# Fitting an antibody to a surface of helices and loops

A binder for this site has to cover small hydrophobic patches while accommodating the charged side chains around them. Leucines, prolines and glycines lie beside aspartates, glutamates and arginines, whose charges are costly to bury without a partner. The target is a Corynebacterium methylated-DNA-[protein]-cysteine S-methyltransferase DNA binding domain-containing protein, possibly just one domain of it.

Target sequence: MEGVPPRSEKAKANVERVQALVQSIPPGNVTTYGEIGKATGVGARYVGWVMRVHGADLPWWRVLRADGSPHDPERVWPRWEDEGIGRLASGKADMRAHGLDARDLRALVGRKED

Starting antibody Fv: VH: EVQLQESGPSLVKPSQTLSLTCSVTGDSITLLYVSWIRKFPGNKLEYMGYITYQGKVYYHPSLKSRISITRDTSKNQYYLQLNSVTTEDTATYYCASDNLPVWGAGTTVTVSS VL: DIVLTQSPATLSVTPGDSVSLSCRASQSVSIYLHWYQQKSHESPRLLIKYIVILVSGIPSRFSGSGSGTDFTLSINSVETEDFGMYFCQQAKSSPYTFGGGTKLEIK

In silico complex, binder last:
């Protein structure tokens, strides 16, 4: 079937799409697995898997659970401090101040430092 | 929901120190990244400096020798000090947190003898 | 210091017109270009961050475009509440700087 990529090429494209979108998150901003999932057309669980397997070189401290909680607070909190990301008393990010939604993410994707 | 309000003197004499306070209020008060910006007569804006969540400060190089930005997190207050003022420091002074975003109403300071 | 040059200095329009405001940087500011509106007797209001991100609560008639050194704020179908000053601001390098502003006024 022409026009339908092989299964391995589709999987690679999905990983690259998630990676590109995560790389486009500017310092001082955060988003959630769900919003990335909406912006890329994959599911939040798939985004979580990409971050776990392919996320070492990505700004992983900017990708949070839906409630603004970080996966690994002790590694994440120092990075938030460096970027001016506000932390609530609960230890969660202030999503009102720092959160990007799927629309924001789609507007940013593909924009990089010159 | 979060509000910023500047307070301090409206008139300062040349060579004195200008001291301003930015007070943070609201239902969900958090530790903020706070910037100080001033607007000169003639609508020119100058980004004076900022204090990060972790308390690091950054200053405009032209002000570095006479500016201080500090905070008291127990009072939810952020402070601007500008030493050795001249009439060229006459401006409206704002505190802001751009990520919210929220700006204070501004306070106009005249430097005059 | 990175100099931001805004043009035109004044733009006179009739409500309903669509307009574009220019901001040019003396060197690349990458994505770190923001737009503010300031109406008479008000504090500045952030409209757009990172060239293209519309701030929550800002009407969709506002949009941003550009890259590197050449940036545009567009207003589709200007409304009477839009008249005032518009400033671009870079956050690429300290010191952060503002453009000189464009005054949008009723014709």
């Amino acid at each position: 079937m022409e026009g339908v990529p092989p299964r391995s090429e589709k999987a690679k494209a999905n990983v690259e799409r998630v990676q590109a979108l995560v790389q486009s998150i500017p310092p001082g901003n955060v988003t959630t697995y769900g919003e990335i999932g909406k912006a890329t057309g994959v599911g939040a669980r798939y985004v979580g898997w990409v971050m776990r397997v392919h996320g070492a070189d990505l700004p992983w401290w900017r990708v949070l659970r839906a409630d603004g909680s970080p996966h690994d607070p002790e590694r994440v909190w120092p990075r938030w401090e460096d970027e001016g990301i506000g932390r609530l008393a609960s230890g969660k990010a202030d999503m009102r101040a720092h959160g990007l939604d799927a629309r924001d993410l789609r507007a940013l994707v593909g924009r990089k430092e010159d | 929901e979060v509000q910023l309000q500047e307070s301090g003197p409206s008139l300062v004499k040349p060579s004195q120190t200008l001291s301003l306070t930015c007070s943070v209020t609201g239902d969900s008060i958090t530790l903020l990244y706070v910037s100080w910006i001033r607007k000169f007569p003639g609508n020119k804006l100058e980004y004076m400096g900022y204090i990060t969540y972790q308390g690091k400060v950054y200053y405009h190089p032209s002000l570095k020798s006479r500016i201080s930005i500090t905070r008291d997190t127990s009072k939810n207050q952020y402070y601007l000090q500008l030493n050795s003022v001249t009439t060229e420091d006459t401006a409206t002074y704002y505190c802001a947190s751009d990520n919210l975003p929220v700006w204070g109403a501004g306070t106009t300071v005249t430097v005059s003898s | 210091d990175i100099v931001l040059t805004q043009s035109p200095a004044t733009l006179s329009v009739t409500p309903g017109d669509s307009v574009s405001l220019s901001c040019r940087a003396s060197q690349s500011v990458s994505i770190y270009l923001h737009w503010y509106q300031q109406k008479s007797h008000e504090s500045p209001r952030l409209l757009i961050k990172y060239i293209v991100i519309l701030v929550s609560g800002i009407p969709s008639r506002f949009s941003g475009s550009g890259s590197g050194t050449d940036f545009t704020l567009s207003i589709n179908s200007v409304e009477t509440e839009d008249f005032g000053m518009y400033f671009c601001q870079q956050a690429k390098s300290s010191p952060y700087t503002f453009g000189g502003g464009t005054k949008l006024e009723i014709k």

The structures and binding effects described here may be plausible, but all are computed, not measured. Antibody residues carry H: or L: for the heavy or light chain, target residues have no prefix, and numbering runs sequentially along each chain. Every variant is made from, and compared with, the best design so far, called the incumbent.

## CDR-H2 and the CDR1 loops

H:Q54 in CDR-H2 rests against E81 and hydrogen-bonds to D82. What does H:Q54K do beside these acids?

Prediction: Computed binding hardly moves, and the starting design stays. Lysine keeps the E81 contact but loses the bond to D82, so any charge attraction may merely offset that loss.

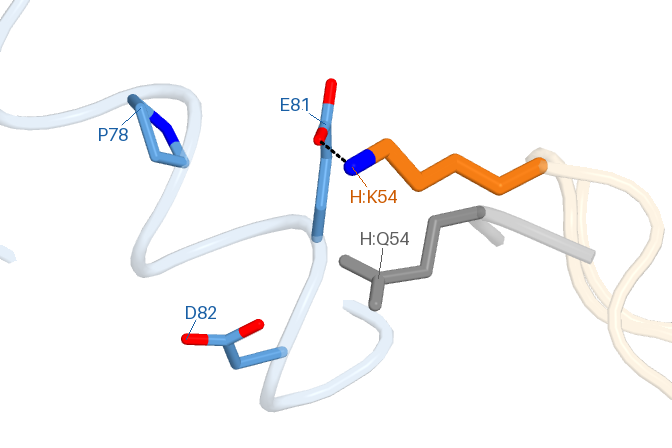
H:Q54K is shown near target P78, E81 and D82, with the old side chain gray, the new one orange and the target's residues blue. The close-ups each come from a single predicted structure, whose polar contacts are dashed; some don't hold up in repeat predictions, and the text doesn't count them.

H:S28 has no steady target contact, while L:S30 grazes K112, E113 and D114. What if both become acidic, through H:S28E and L:S30D?

Prediction: This variant is expected to be a stronger binder and becomes the incumbent. H:E28 brushes R96, and hydrogen bonds appear from H:T30 to D94 and from H:Y53 to H98. L:D30 has no steady partner, and the light chain loses its L:S28–D114, L:Y32–E113 and L:G66–R111 contacts. Attraction to R96 and repulsion from the acidic tail may settle the antibody differently, but neither change can be credited alone.

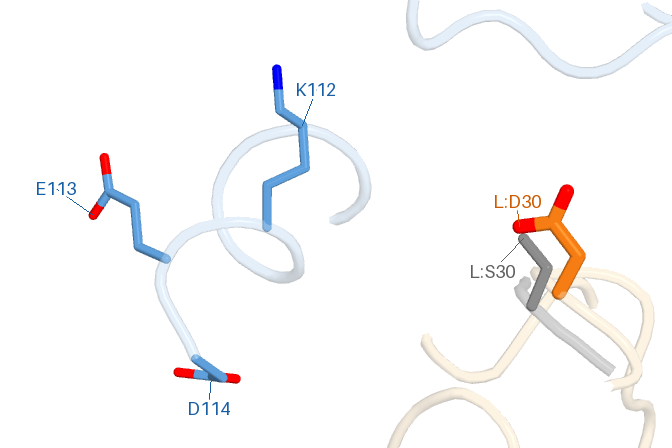
L:S30D is shown with target K112, E113 and D114.

## Around CDR-L2 and CDR-H3

H:L100 in CDR-H3 touches A97, and L:V52 in CDR-L2 sits against the helical residues A107, L108 and R111. How do H:L100G and L:V52Y fare together?

Prediction: Computed binding goes down sharply, and the pair is dropped. No reliable pose emerges to explain why. Glycine may leave a gap, tyrosine may crowd the helix, or both.

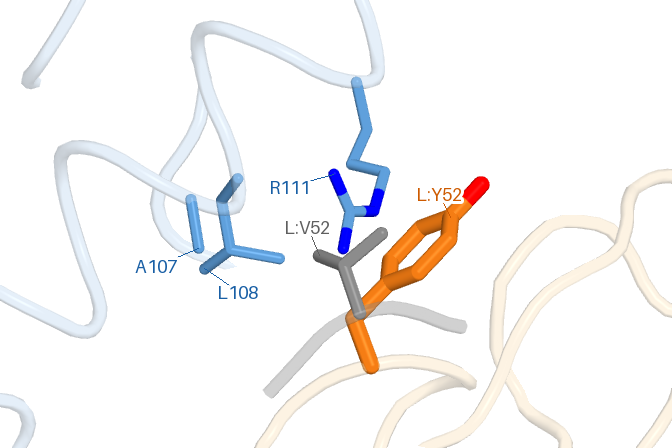
L:V52Y appears beside target A107, L108 and R111.

L:I31 in CDR-L1 leans on R111, while L:Y50 lies against P26 and N29 and hydrogen-bonds to the latter. What follows from L:I31N with L:Y50V?

Prediction: The pair is predicted to be very harmful, leaving the antibody's placement uncertain. Valine lacks tyrosine's ring and hydroxyl, and asparagine offers less nonpolar surface to the arginine's hydrocarbon stem. Either loss could be responsible.

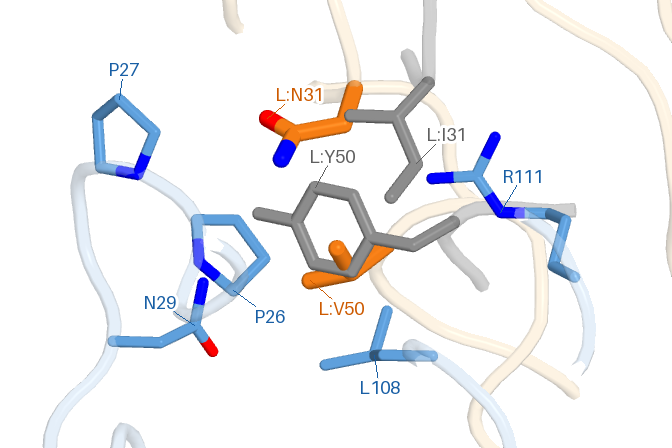
L:Y50V and L:I31N are drawn with target P26, P27, N29, L108 and R111.

L:I53 contacts both the acidic D104 and the hydrophobic L108. How does the polar change L:I53N suit this mixed setting?

Prediction: This variant is expected to be a much weaker binder. Its new contacts cannot be assigned reliably, but a single change isolates the position. Isoleucine probably matters because it covers L108 with nonpolar surface.

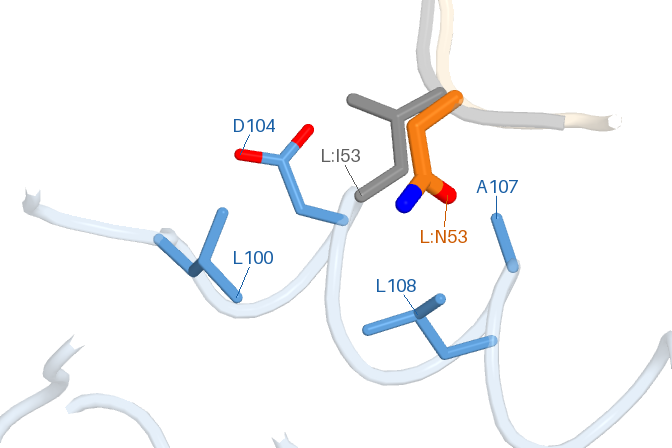
L:I53N is overlaid on the incumbent's pose near target L100, D104, A107 and L108.

L:I53R puts a positive charge where isoleucine meets D104 and L108, and H:L100N puts an amide where leucine meets A97. What is their joint effect?

Prediction: Computed binding falls steeply, and no dependable complex results. Any attraction between arginine and D104 fails to rescue the pair. Both changes replace hydrophobic contacts with polar groups, a plausible cost that cannot be divided between them.

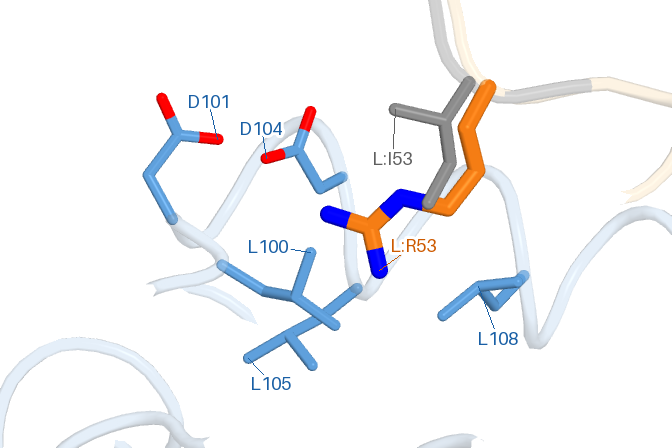
L:I53R is overlaid on the incumbent's pose near target L100, D101, D104, L105 and L108.

In the incumbent, H:N99 only skims G28, A97 and H98. What happens when H:N99H introduces a ring?

Prediction: The change is predicted to be harmless but brings no clear gain, so asparagine stays. Histidine settles against A97 and H98. That closer contact does not translate into better computed binding.

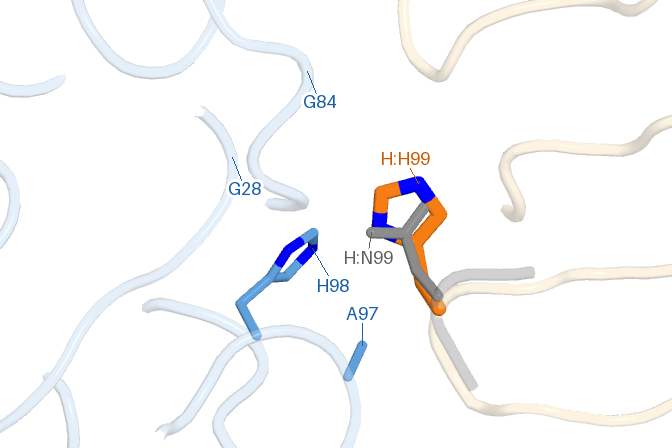
H:N99H is shown among target G28, G84, A97 and H98.

L:Y50 meets P26 and bonds to N29, and its neighbor L:I51 rests on R111. How does the antibody respond to L:Y50R plus L:I51L?

Prediction: Together they are predicted to diminish binding greatly, with no trustworthy pose. Both variants that remove this tyrosine fare badly, which suggests that its ring suits the proline-containing loop, though each carries a second change.

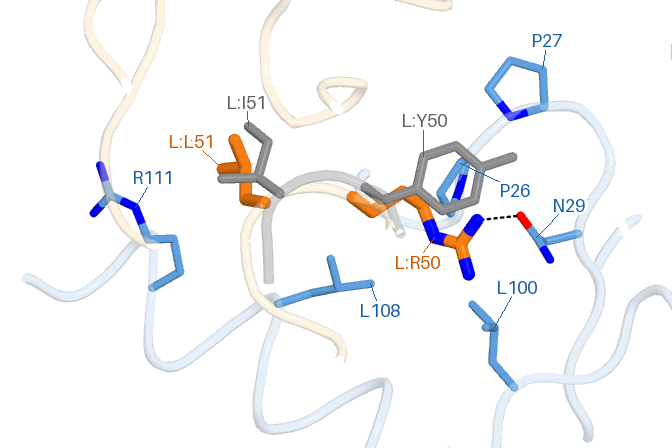
L:Y50R and L:I51L appear with target P26, P27, N29, L100, L108 and R111.

L:V52 nestles against A107, L108 and R111. What does L:V52R do on its own?

Prediction: A far weaker binder is expected, and its position on the target is unresolved. Arginine is long and could repel R111. Taken with the earlier tyrosine variant, this suggests a spot suited to a compact nonpolar side chain.

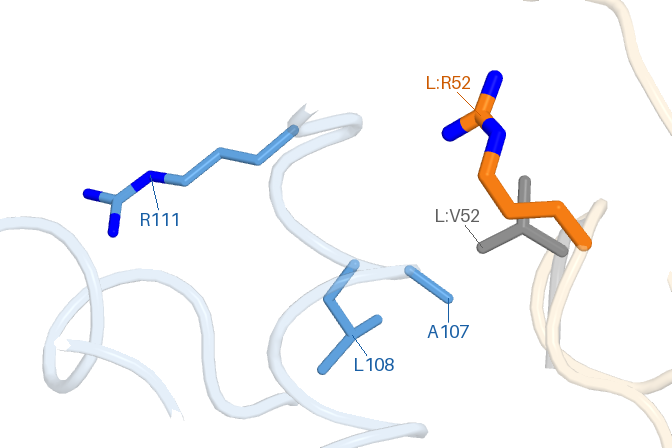
L:V52R is drawn beside target A107, L108 and R111.

H:N99 lightly touches G28, A97 and H98, and L:L54 just reaches R103. What comes of combining H:N99V with L:L54D?

Prediction: Computed binding drops a long way, so the incumbent stands. There is no reliable new pose, and the faint original contacts do not explain the loss. Branched valine might distort CDR-H3, or aspartate might unsettle CDR-L2.

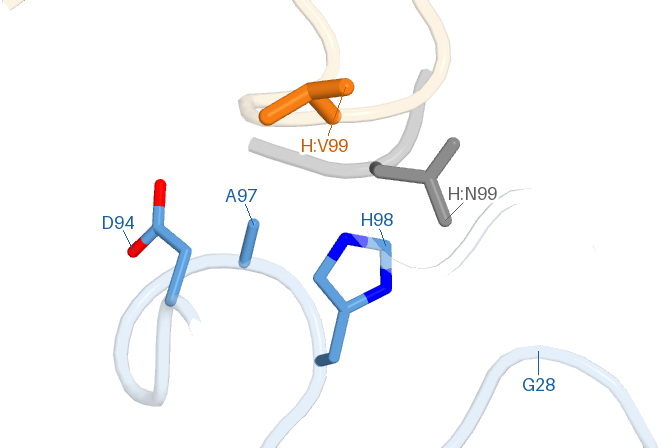
H:N99V is shown with target G28, D94, A97 and H98.

## The heavy-chain loops, from E81 to H98

H:Y53 lies across G84, I85 and G86, and it also touches and hydrogen-bonds to H98. What does H:Y53P do here?

Prediction: Proline is predicted to boost binding greatly, and this variant becomes the incumbent. It keeps contact with G84 and G86 while giving up I85 and H98. Elsewhere, H:Q54 gains a hydrogen bond to the I85 backbone, H:K56 meets E81, and H:T30 presses against D94. A small, rigid ring may shape CDR-H2 so that it fits closely against the glycines, which have no side chains in the way.

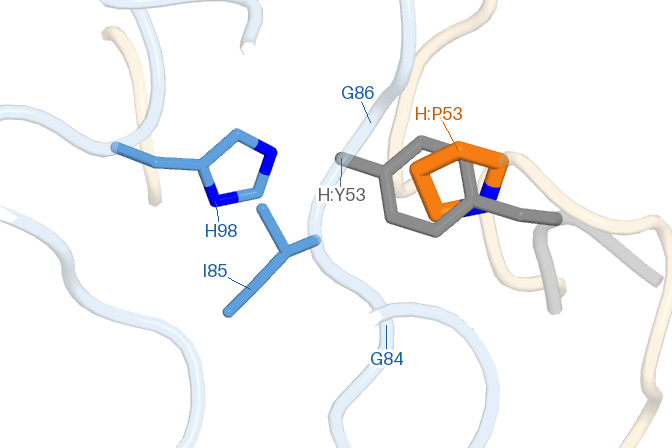
H:Y53P appears beside target G84, I85, G86 and H98.

H:Q54 now touches E81 and bonds to the backbone of I85. What happens when H:Q54G removes its side chain?

Prediction: Computed binding goes down, and glutamine is retained. Glycine makes no steady target contact, and H:K56 loses E81 as well. Since lysine is tolerated in the starting design, a long side chain that reaches E81 may matter more than the amide itself.

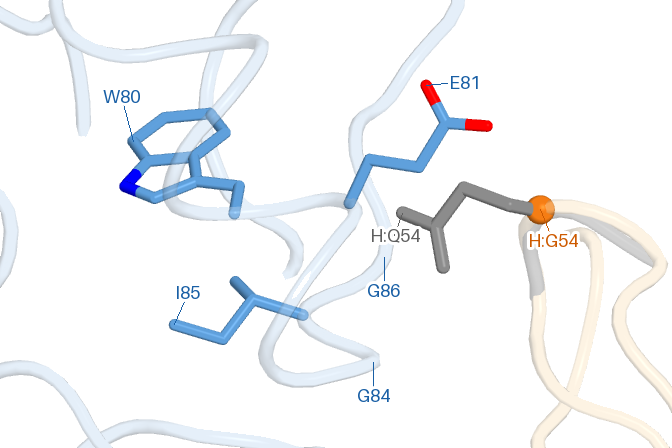
H:Q54G is drawn with target W80, E81, G84, I85 and G86.

H:T30 contacts L88 and D94, hydrogen-bonding to the aspartate, whereas H:P101 has no steady target partner. How does H:T30V with H:P101L turn out?

Prediction: The combination is predicted to be very harmful, and the pose shifts. Valine keeps L88 but loses D94, and H:L101 grazes R96. H:D98 gains a salt bridge to R96 but approaches the like-charged D94. H:E28 trades its backbone bond to R96 for contact with L88, while H:P53 loses G86 and H:Q54 loses its I85 bond. The missing hydroxyl, a reshaped CDR-H3 or both could drive this rearrangement.

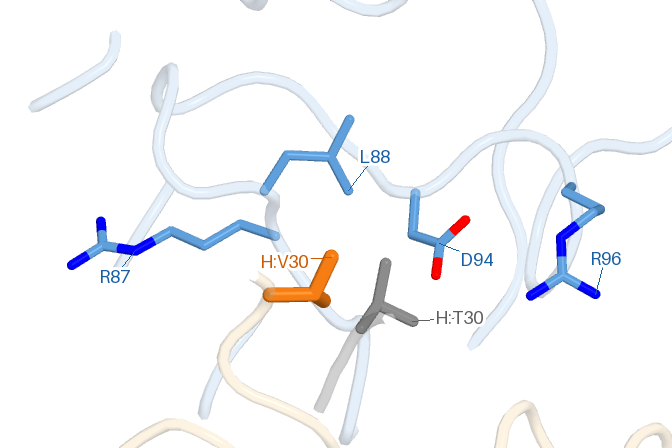
H:T30V is shown near target R87, L88, D94 and R96.

H:L32 in CDR-H1 makes no lasting contact with the target. What is the effect of H:L32P?

Prediction: This variant is expected to bind much more weakly and is set aside. Proline makes no steady contact either, but H:E28 loses its backbone bond to R96, H:T30 its packing against D94, and H:L100 its contact with R96. The effect is probably indirect: proline restricts the backbone and lacks an amide hydrogen, which could misplace nearby residues.

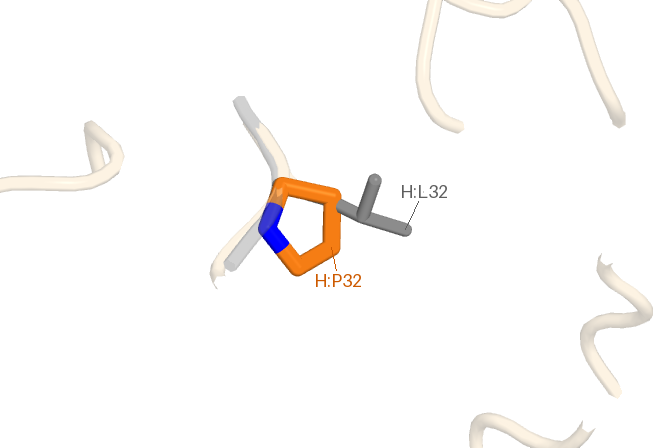
H:L32P is shown with no target residue near enough to draw.

H:L100 now lies against R96 and A97. How does H:L100Q, similar in size but polar, compare?

Prediction: Computed binding goes down heavily, so leucine remains. Glutamine only brushes A97, H:T30 loses its hold on D94, and H:K56 parts from E81. Leucine seems to provide a hydrophobic anchor for the heavy chain, consistent with the paired variants that put glycine or asparagine here.

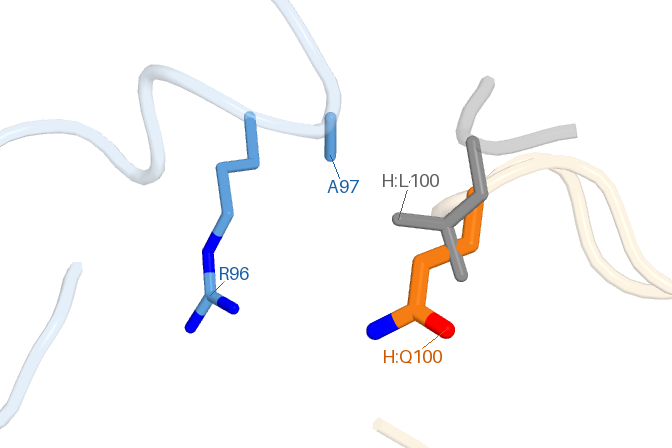
H:L100Q appears with target R96 and A97.

## The whole interface

The best design carries H:S28E, H:Y53P and L:S30D. It is expected to be a much stronger binder than the start, and its interface is modelled with confidence.

Final design: VH: EVQLQESGPSLVKPSQTLSLTCSVTGDEITLLYVSWIRKFPGNKLEYMGYITPQGKVYYHPSLKSRISITRDTSKNQYYLQLNSVTTEDTATYYCASDNLPVWGAGTTVTVSS VL: DIVLTQSPATLSVTPGDSVSLSCRASQSVDIYLHWYQQKSHESPRLLIKYIVILVSGIPSRFSGSGSGTDFTLSINSVETEDFGMYFCQQAKSSPYTFGGGTKLEIK

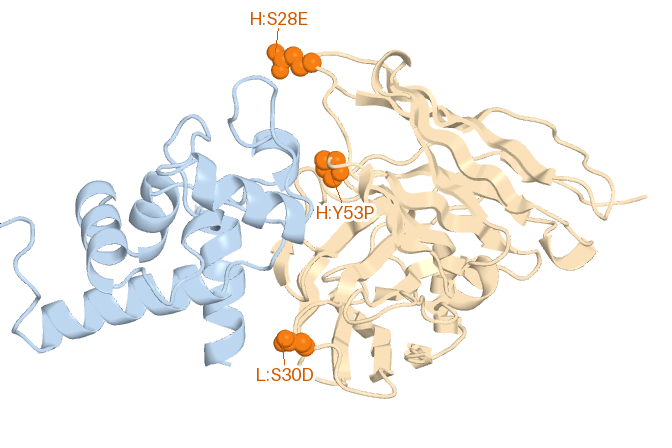
The final complex shows the target in pale blue and the antibody in pale orange, with side chains that differ from the start as orange spheres.

On the light chain, the predictions favor compact hydrophobic residues at L:V52 and L:I53, against the helix bearing L108. L:I31 and L:I51 flank R111, and L:Y50 offers a ring to P26 and a hydrogen bond to N29, although the evidence for these positions comes only from paired changes.

On the heavy chain, they favor leucine at H:100 against R96 and A97, proline at H:53 against G84 and G86, and a long polar side chain at H:54 beside E81. H:99 accepts asparagine or histidine. Less certainly, they favor a hydroxyl at H:30 for D94, and the acids at H:28 and L:30 are supported only as a pair.

The predictions argue against polar or oversized replacements at the hydrophobic anchors, glycine at H:54, and proline at H:32, where a residue with no steady target contact appears to support those that carry the interface.